# Designing a minibinder for a DUF669 domain-containing protein from Bacillota

Target sequence: MANIWEKWDKNIDTAGLKDDVKKAAENKQEFKDVPKGKYEVKITKLELKASKKADEPMLACWMKIIAGEYKGQYVFYYQMLTTGFGIHVANDFLRSLESGVEIDFDNFKQYNDMLMDVAEAIETEKLEYVLDYGENDKGYKTYKIEDVFSDS

Starting binder sequence: QSEEFVKELLSLAARFKAYLEEEIKKSGGEEREELLSALAKFLDQERRFKDGEISPEEFNQYLNSQMVKYYEGDEQEEAEQ

This is the structural model for those sequences.
């Protein structure tokens, strides 16, 4: 009588499972904390969204690292749009992207339309960036665009 | 104006405080302990802001960091989807 282990080995692709286990172990090591530093990045998300748990307005900007040791990993920039100063900070960041779109805040509908235009311009011109991912003297993360590249 | 910015910050702080208090009511175990610690830190930071020990800009940075932490989930996992 064949035991249950032999039955599983006959009916299951164990070579495929072995390979998948190895790949899972390798991928576990690919996602490390991104240290402070300068990175070449591509923006993969730029949007006005509501925060998941409090339904408050925020700018979400996802920057994928495209070269070096941390290639494929992300730096996430979120800015709450709940104070005039917070919107000013978001607008300064958006202006640094050099999309050619005029950056202003009138209301959230206009802001959403503007962000869609910024995202479209970035995609059309294939803009990429040097991000200085830093920390100020109070321990807060900083996100500064230091250079802009175009492949077109 | 500085006075307008302070008013905005106090309103924002009140909303974040209310969020933490509501989440504490729903929570238990380790999650509740973390939320109580976050509330305690918030109260200290708000006191320092009101006493002039930290600037409006510093308090805004603090609130922004906490709201991102507690209002959003794991961003790395989302990017992988």
């Amino acid at each position: 009588m064949a035991n249950i282990w032999e039955k599983w080995d006959k009916n299951i692709d164990t070579a495929g499972l072995k390979d998948d286990v190895k790949k899972a172990a390798e991928n576990k090591q690919e996602f490390k904390d991104v240290p402070k530093g300068k990175y070449e990045v591509k923006i993969t998300k730029l949007e006005l969204k509501a925060s998941k748990k409090a339904d408050e307005p925020m700018l979400a900007c996802w920057m994928k690292i495209i070269a070096g040791e941390y290639k494929g990993q992300y730096v996430f920039y979120y800015q709450m749009l709940t104070t005039g100063f917070g919107i000013h900070v978001a607008n300064d960041f958006l202006r640094s992207l050099e999309s050619g779109v005029e950056i202003d805040f009138d209301n959230f509908k206009q802001y959403n339309d503007m962000l869609m235009d910024v995202a479209e311009a970035i995609e059309t011109e294939k803009l990429e960036y040097v991000l200085d991912y830093g920390e100020n003297d109070k321990g807060y993360k900083t996100y500064k665009i230091e250079d802009v590249f175009s492949d077109s | 104006q500085s006075e307008e910015f302070v008013k905005e910050l106090l309103s924002l702080a009140a909303r974040f405080k209310a969020y933490l208090e509501e989440e504490i009511k729903k929570s238990g175990g380790e999650e509740r302990e973390e939320l109580l610690s976050a509330l305690a830190k918030f109260l200290d930071q708000e006191r320092r802001f009101k006493d002039g020990e930290i600037s409006p800009e510093e308090f805004n940075q603090y609130l922004n960091s906490q709201m991102v932490k507690y209002y959003e989930g794991d961003e790395q996992e989302e990017a992988e989807q």

All structures and outcomes here are model predictions, and none has been tested experimentally.

## Helix 3 and the target's Met80 region

The binder's Asn64, in helix 3, hydrogen-bonds to the target's Gln79 and the backbone of Met80. What does Asn64Leu do?

It is computed to be unfavorable, and the design has no reliable pose. Leucine is similar in size, but its side chain cannot form hydrogen bonds, which probably matters here.

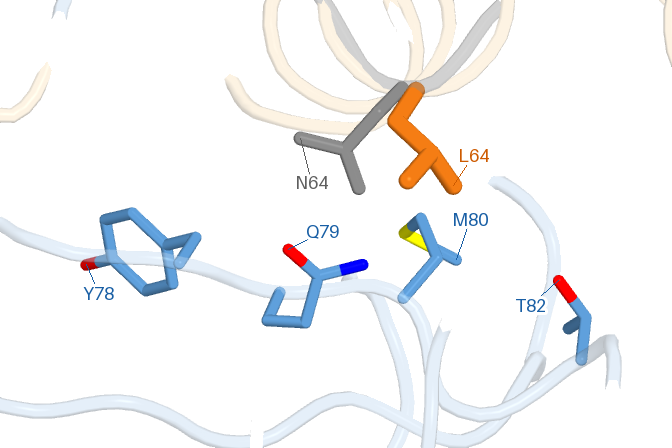
Asn64Leu, laid onto the earlier pose near the target's Gln79 and Met80, with the old side chain gray, the new one orange and target residues blue. The close-ups each come from a single predicted structure, whose polar contacts are dashed; the text counts only contacts that most of the models share.

The binder's Met67 rests against the target's Met80. How does Met67Tyr fare?

This substitution is computed to be unfavorable, with the binder's placement uncertain. A rigid ring may fit poorly where a flexible chain lay.

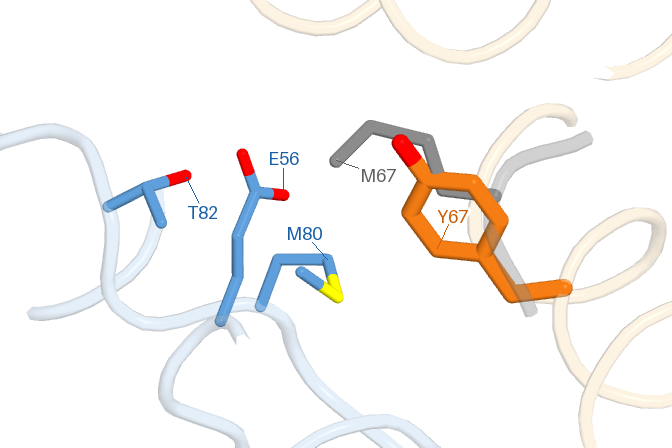
Met67Tyr near the target's Glu56, Met80 and Thr82.

The binder's Tyr71 touches the target's Ser51, Ala54, Glu56 and Met80 and makes backbone hydrogen bonds with Lys52 and Lys53. What if it changes along with Asn64, the partner of target Gln79, in Asn64Phe/Tyr71Met?

The pair is computed to be strongly unfavorable. No dependable pose emerges, and losing either the amide or the ring could be responsible.

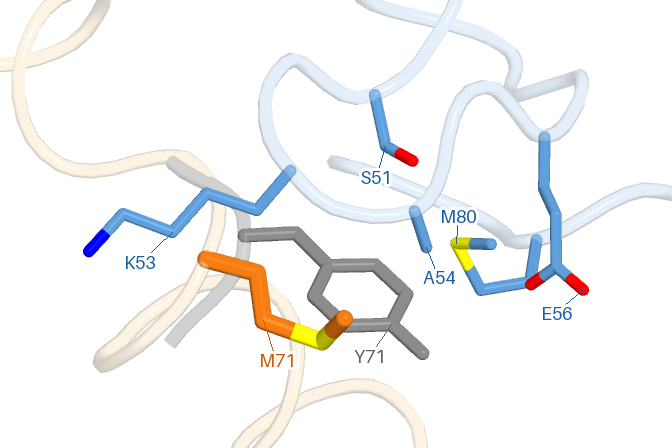
Tyr71Met near the target's Ser51, Ala54, Glu56 and Met80.

## The flanks of the interface

In helix 1, the binder's Leu12 touches the target's Thr82; in helix 4, Glu78 pairs with target Lys52 and lies against Trp62. What follows from Leu12Phe/Glu78Lys?

The result is computed to be unfavorable, and the pose is unresolved. Lys78 might repel the target's lysine, or Phe12 might be too bulky. The starting sequence remains the best design so far.

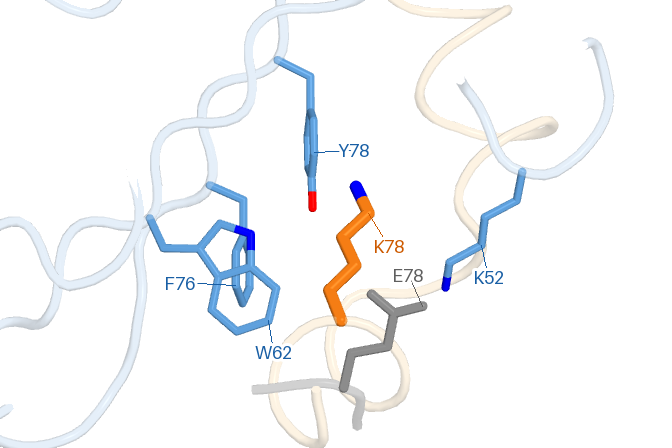
Glu78Lys near the target's Lys52 and Trp62.

In helix 3, the binder's Pro56 has no steady target contact, while Glu58 forms a salt bridge with the target's Lys138. What does Pro56Tyr/Glu58Asp bring?

It is computed to be favorable, and both substitutions carry forward in the best design so far. Tyr56 meets the target's Phe85, which the binder's Phe5 leaves. Asp58 keeps the salt bridge and also nestles against Lys138. Either change could supply the gain.

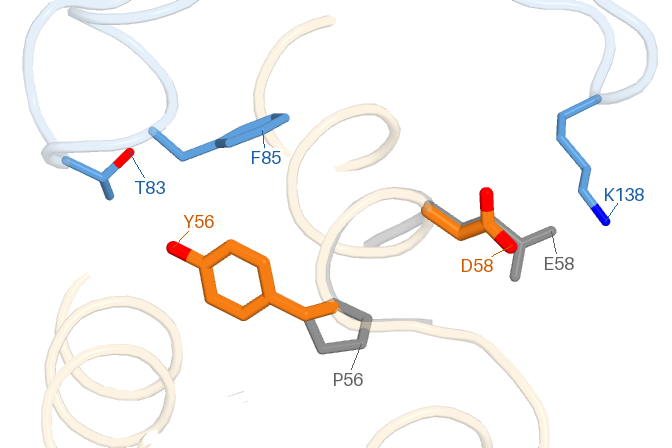
Pro56Tyr/Glu58Asp with the target's Thr83, Phe85 and Lys138.

The binder's Tyr71 lies along the target's Ser51–Ala54 stretch, and Glu78 pairs with target Lys52. How does Tyr71Asn/Glu78Tyr compare?

This design is computed to be unfavorable. Asn71 hydrogen-bonds to the target's Ser51 and the backbone of Lys53 and Ala54, while Tyr78 finds no lasting partner. The new bonds apparently cannot offset the lost ring packing, the lost salt bridge, or both.

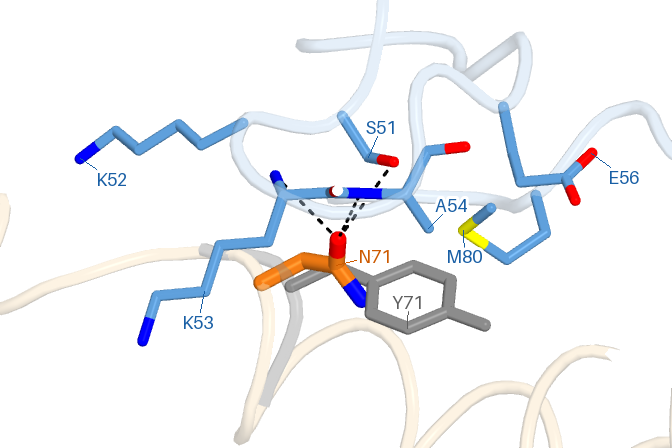
Tyr71Asn beside the target's Ser51, Lys53 and Ala54.

In helix 1, the binder's Glu8 touches the target's Thr83 and hydrogen-bonds to the Gly84 backbone, while Tyr19 lies against target Lys53. What comes of Glu8Asp/Tyr19Phe?

The pair is computed to be about neutral and is not kept. Asp8 loses steady contact, whereas Phe19 still meets the target's Lys53, suggesting that this contact needs no hydroxyl.

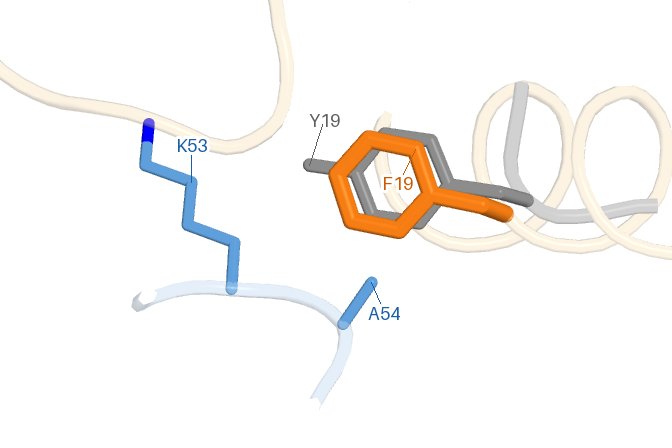
Tyr19Phe beside the target's Lys53 and Ala54.

What about Glu8Asp alone, at the same binder position facing the target's Thr83 and Gly84?

Alone, it is computed to be unfavorable. Aspartate, one carbon shorter, only grazes Thr83 and misses the backbone bond. This hints that Phe19 offset a cost in the previous design.

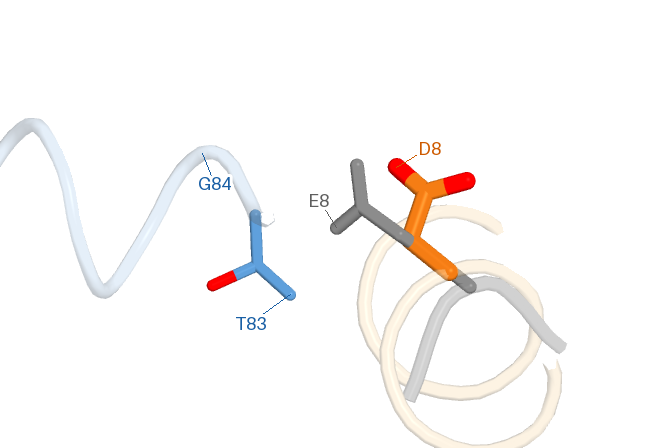
Glu8Asp near the target's Thr83 and Gly84.

## The target's aromatic and charged surfaces

The binder's Arg15 forms a salt bridge with the target's Glu56, and Glu75, in helix 4, lies on target Phe76 and Tyr78. What is the effect of Arg15Tyr/Glu75Asp?

It is computed to be strongly unfavorable. Tyr15 touches the target's Glu56 without pairing charges. Asp75 gains a salt bridge to target Lys52, a hydrogen bond to Tyr78 and contact with Trp62. Losing arginine's charge, or holding a short acid against aromatic rings, may outweigh these gains.

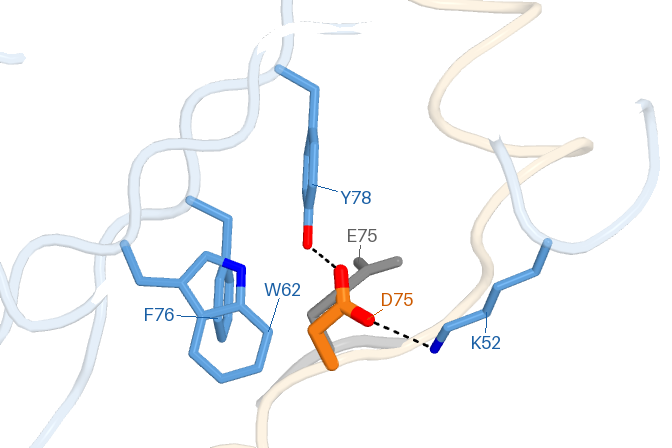
Glu75Asp among the target's Lys52, Trp62, Phe76 and Tyr78.

The binder's Tyr56 touches the target's Phe85, while Gln76 lies on target Phe76 and hydrogen-bonds to the Tyr74 backbone. Where does Tyr56Ile/Gln76Leu lead?

The outcome is computed to be unfavorable. Ile56 still reaches Phe85, but Leu76 loses the hydrogen bond and scarcely meets the target's Phe76. The binder's Asp58 also comes near the like-charged target Asp137. Any of these shifts could contribute.

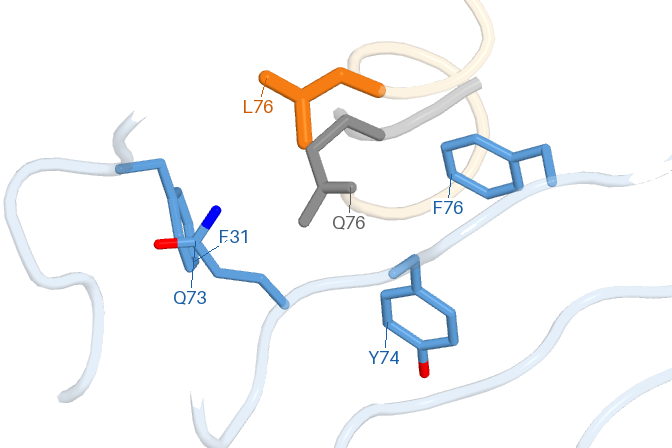
Gln76Leu near the target's Tyr74 and Phe76.

The binder's Asn60 hydrogen-bonds to the target's Thr83 and touches Phe85, while Arg15 pairs with target Glu56. How does Arg15Lys/Asn60Leu do?

This combination is computed to be strongly unfavorable, with no trustworthy pose. Lysine keeps the charge with less reach, and leucine gives up the hydrogen bond, but their effects cannot be separated.

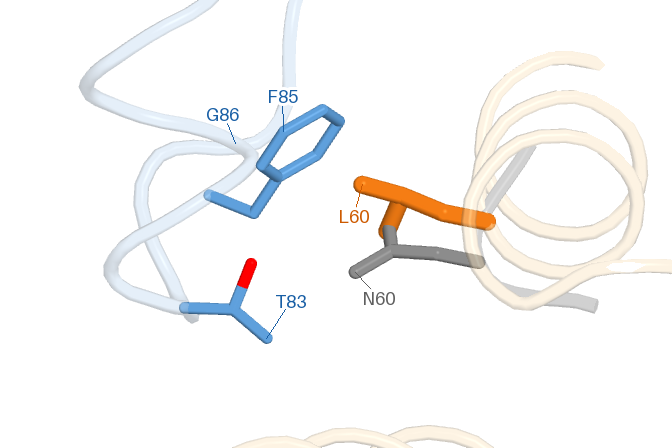
Asn60Leu near the target's Thr83 and Phe85.

The binder's Glu57 rests on the target's Phe85. Glu72 pairs with target Lys49, hydrogen-bonds to the Lys52 backbone and touches Met58. What happens with Glu57Tyr/Glu72Asp?

Together they are computed to be strongly unfavorable, and the model cannot place the binder with confidence. Added bulk at 57 or shorter reach at 72 may be the cause.

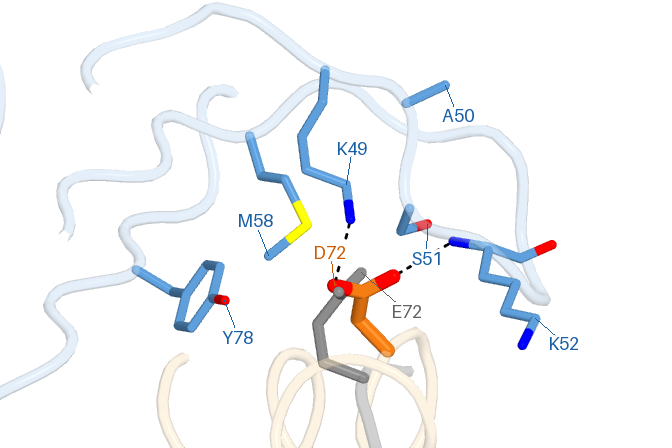
Glu72Asp near the target's Lys49, Lys52 and Met58.

## Helices 3 and 4 along the target's strands

The binder's Glu75 lies over the target's Phe76 and Tyr78. What does Glu75Pro change?

It is computed to be strongly favorable and joins the best design so far. Pro75 touches the target's Trp62 as well as both earlier rings, and the binder's Asn64 and Val68 gain packing against target Met80. Proline's compact, nonpolar ring probably suits this aromatic patch and may also steady the start of helix 4.

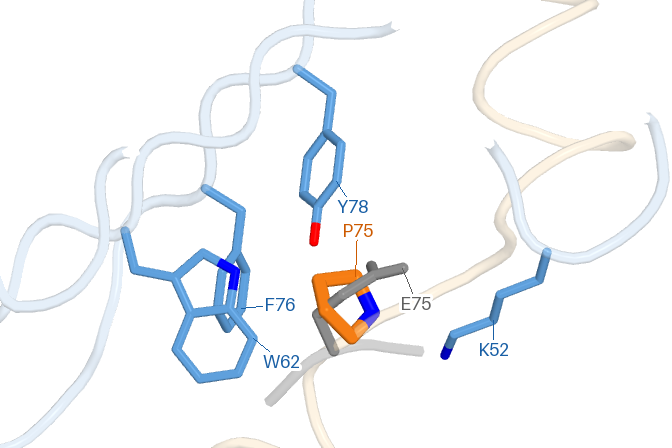
Glu75Pro against the target's Trp62, Phe76 and Tyr78.

The binder's Gln61 hydrogen-bonds to the target's Asn136 and touches Tyr140. Glu72 pairs with target Lys49 and contacts Lys52, Met58 and now Tyr78. What does Gln61Trp/Glu72Asp yield?

This design is computed to be strongly unfavorable. Trp61 spreads across the target's Phe85, Val89 and Tyr140 but loses the hydrogen bond. Asp72 keeps its polar contacts but leaves target Tyr78, and Pro75 slips off Trp62. Both designs with Asp72 fare badly, which casts suspicion on it without isolating it.

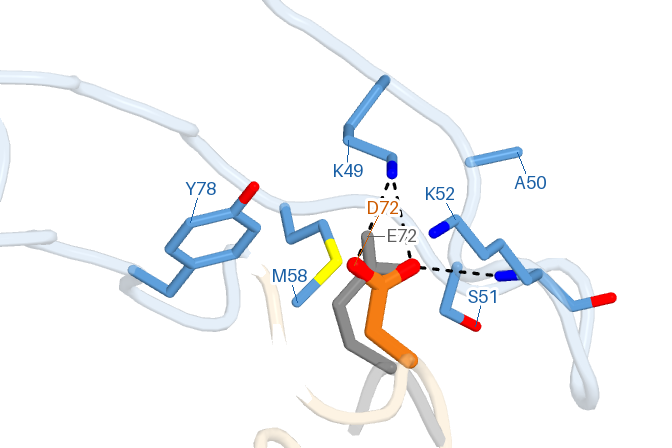
Glu72Asp with the target's Lys49, Lys52, Met58 and Tyr78.

The binder's Pro75 sits against the target's Trp62, Phe76 and Tyr78. How does Pro75Asp compare?

The substitution is computed to be strongly unfavorable. Asp75 pairs with the target's Lys52 and hydrogen-bonds to Tyr78, but does not reach Trp62. Since the earlier Asp75 design touched Trp62 and also did poorly, a charge among the rings seems a likelier problem than that one missing contact.

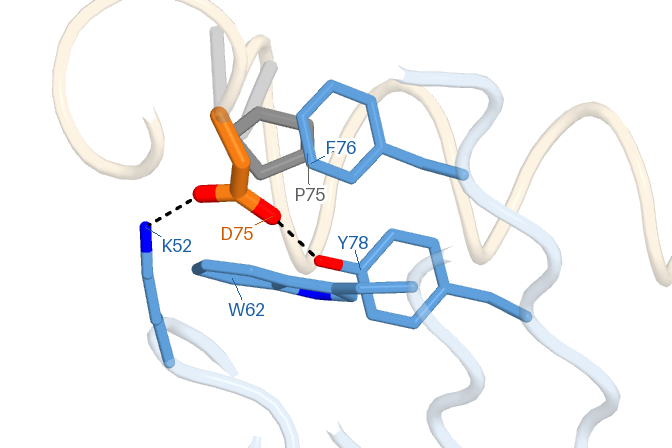
Pro75Asp near the target's Lys52, Phe76 and Tyr78.

## The target's loops and aromatic patch

The binder's Leu9, in helix 1, only brushes the target's Thr83, while Tyr71 spans target Ser51–Ala54, Glu56 and Met80. What results from Leu9Tyr/Tyr71Ile?

The pair is computed to be strongly unfavorable. Tyr9 hydrogen-bonds to the target's Thr83 and touches Phe85, but the binder's Asn60 loses its bond to Thr83, and Leu12 leaves target Thr82. Ile71 contacts only target Lys53 and Ala54. Crowding at 9 and reduced coverage at 71 are both plausible causes.

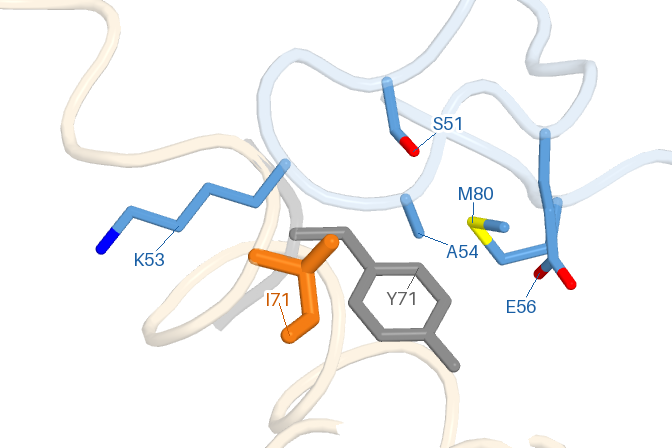
Tyr71Ile near the target's Lys53, Ala54 and Met80.

The binder's Glu8 now simply rests against the target's Thr83, and Met67 against target Met80. What is the verdict on Glu8His/Met67Gln?

It is computed to be favorable, and both substitutions are kept. His8 hydrogen-bonds to the backbone of the target's Thr82, and the flexible Gln67 still touches Met80. The new bond may help, though neither change is isolated. The gain comes despite the binder's Tyr56 leaving target Phe85, and Tyr71 leaving target Glu56 and Met80.

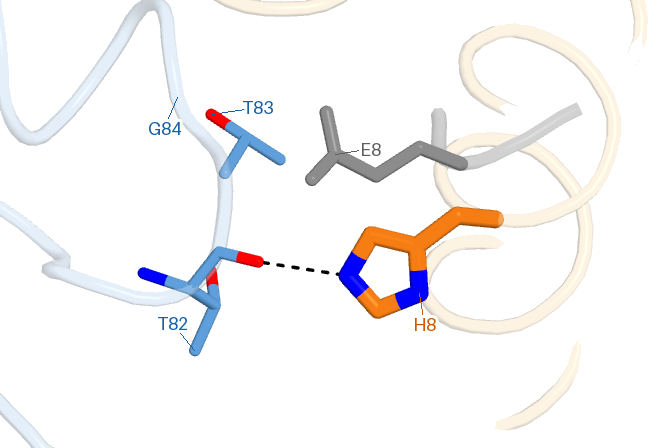
Glu8His beside the target's Thr82 and Thr83.

With the binder's Pro75 touching the target's Trp62, Phe76 and Tyr78, what does Pro75Phe do?

This change is computed to be unfavorable. Phe75 touches the target's Phe76 and Tyr78 but misses Trp62. The binder's Gln76 also leaves target Phe76, and Glu78 loses a salt bridge to target Lys45. Being nonpolar seems insufficient, and proline's size or backbone constraint probably matters too.

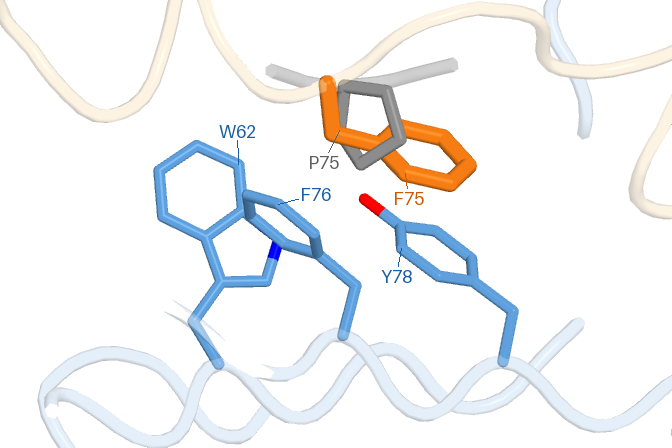
Pro75Phe near the target's Trp62, Phe76 and Tyr78.

## What this target wants from a binder

The best design overall carries Glu8His/Pro56Tyr/Glu58Asp/Met67Gln/Glu75Pro. It is computed to be strongly favorable relative to the start, with a confidently predicted interface.

Final binder sequence: QSEEFVKHLLSLAARFKAYLEEEIKKSGGEEREELLSALAKFLDQERRFKDGEISYEDFNQYLNSQQVKYYEGDPQEEAEQ

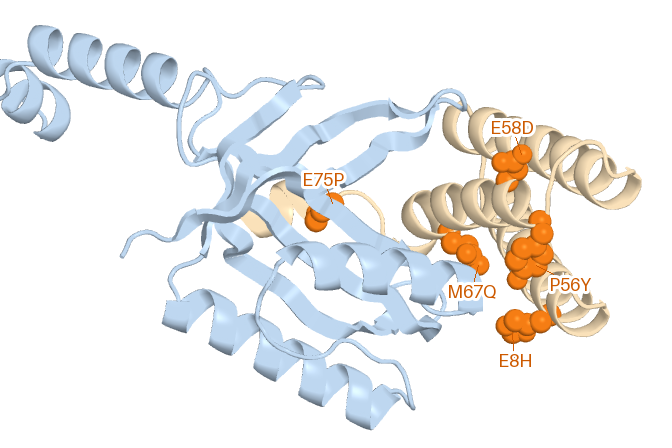
The final complex, with the target pale blue, the binder pale orange and the side chains that differ from the start as orange spheres.

Along helix 3, the predictions favor amides at binder positions 60, 61 and 64, which hydrogen-bond to the target's Thr83, Asn136 and Gln79, and a slender, flexible side chain at 67 beside target Met80. They also favor keeping Tyr71 beside the target's Lys52–Ala54 loop. In helix 4, the clearest preference is proline at 75, against the target's Trp62, Phe76 and Tyr78.

The favored design matches charges too: binder Arg15 with target Glu56, Asp58 with Lys138, Glu72 with Lys49, and Glu78 with Lys45. Its His8 reaches the target's Thr82 backbone. Most of these positions were changed only in pairs, so their individual roles are less certain.

The predictions argue against leucine at binder position 64, tyrosine at 67, aspartate or phenylalanine at 75, aspartate alone at 8 and, more tentatively, aspartate at 72. Extra contacts are no guarantee of improvement, since several unfavorable designs gain hydrogen bonds or salt bridges while giving up packing.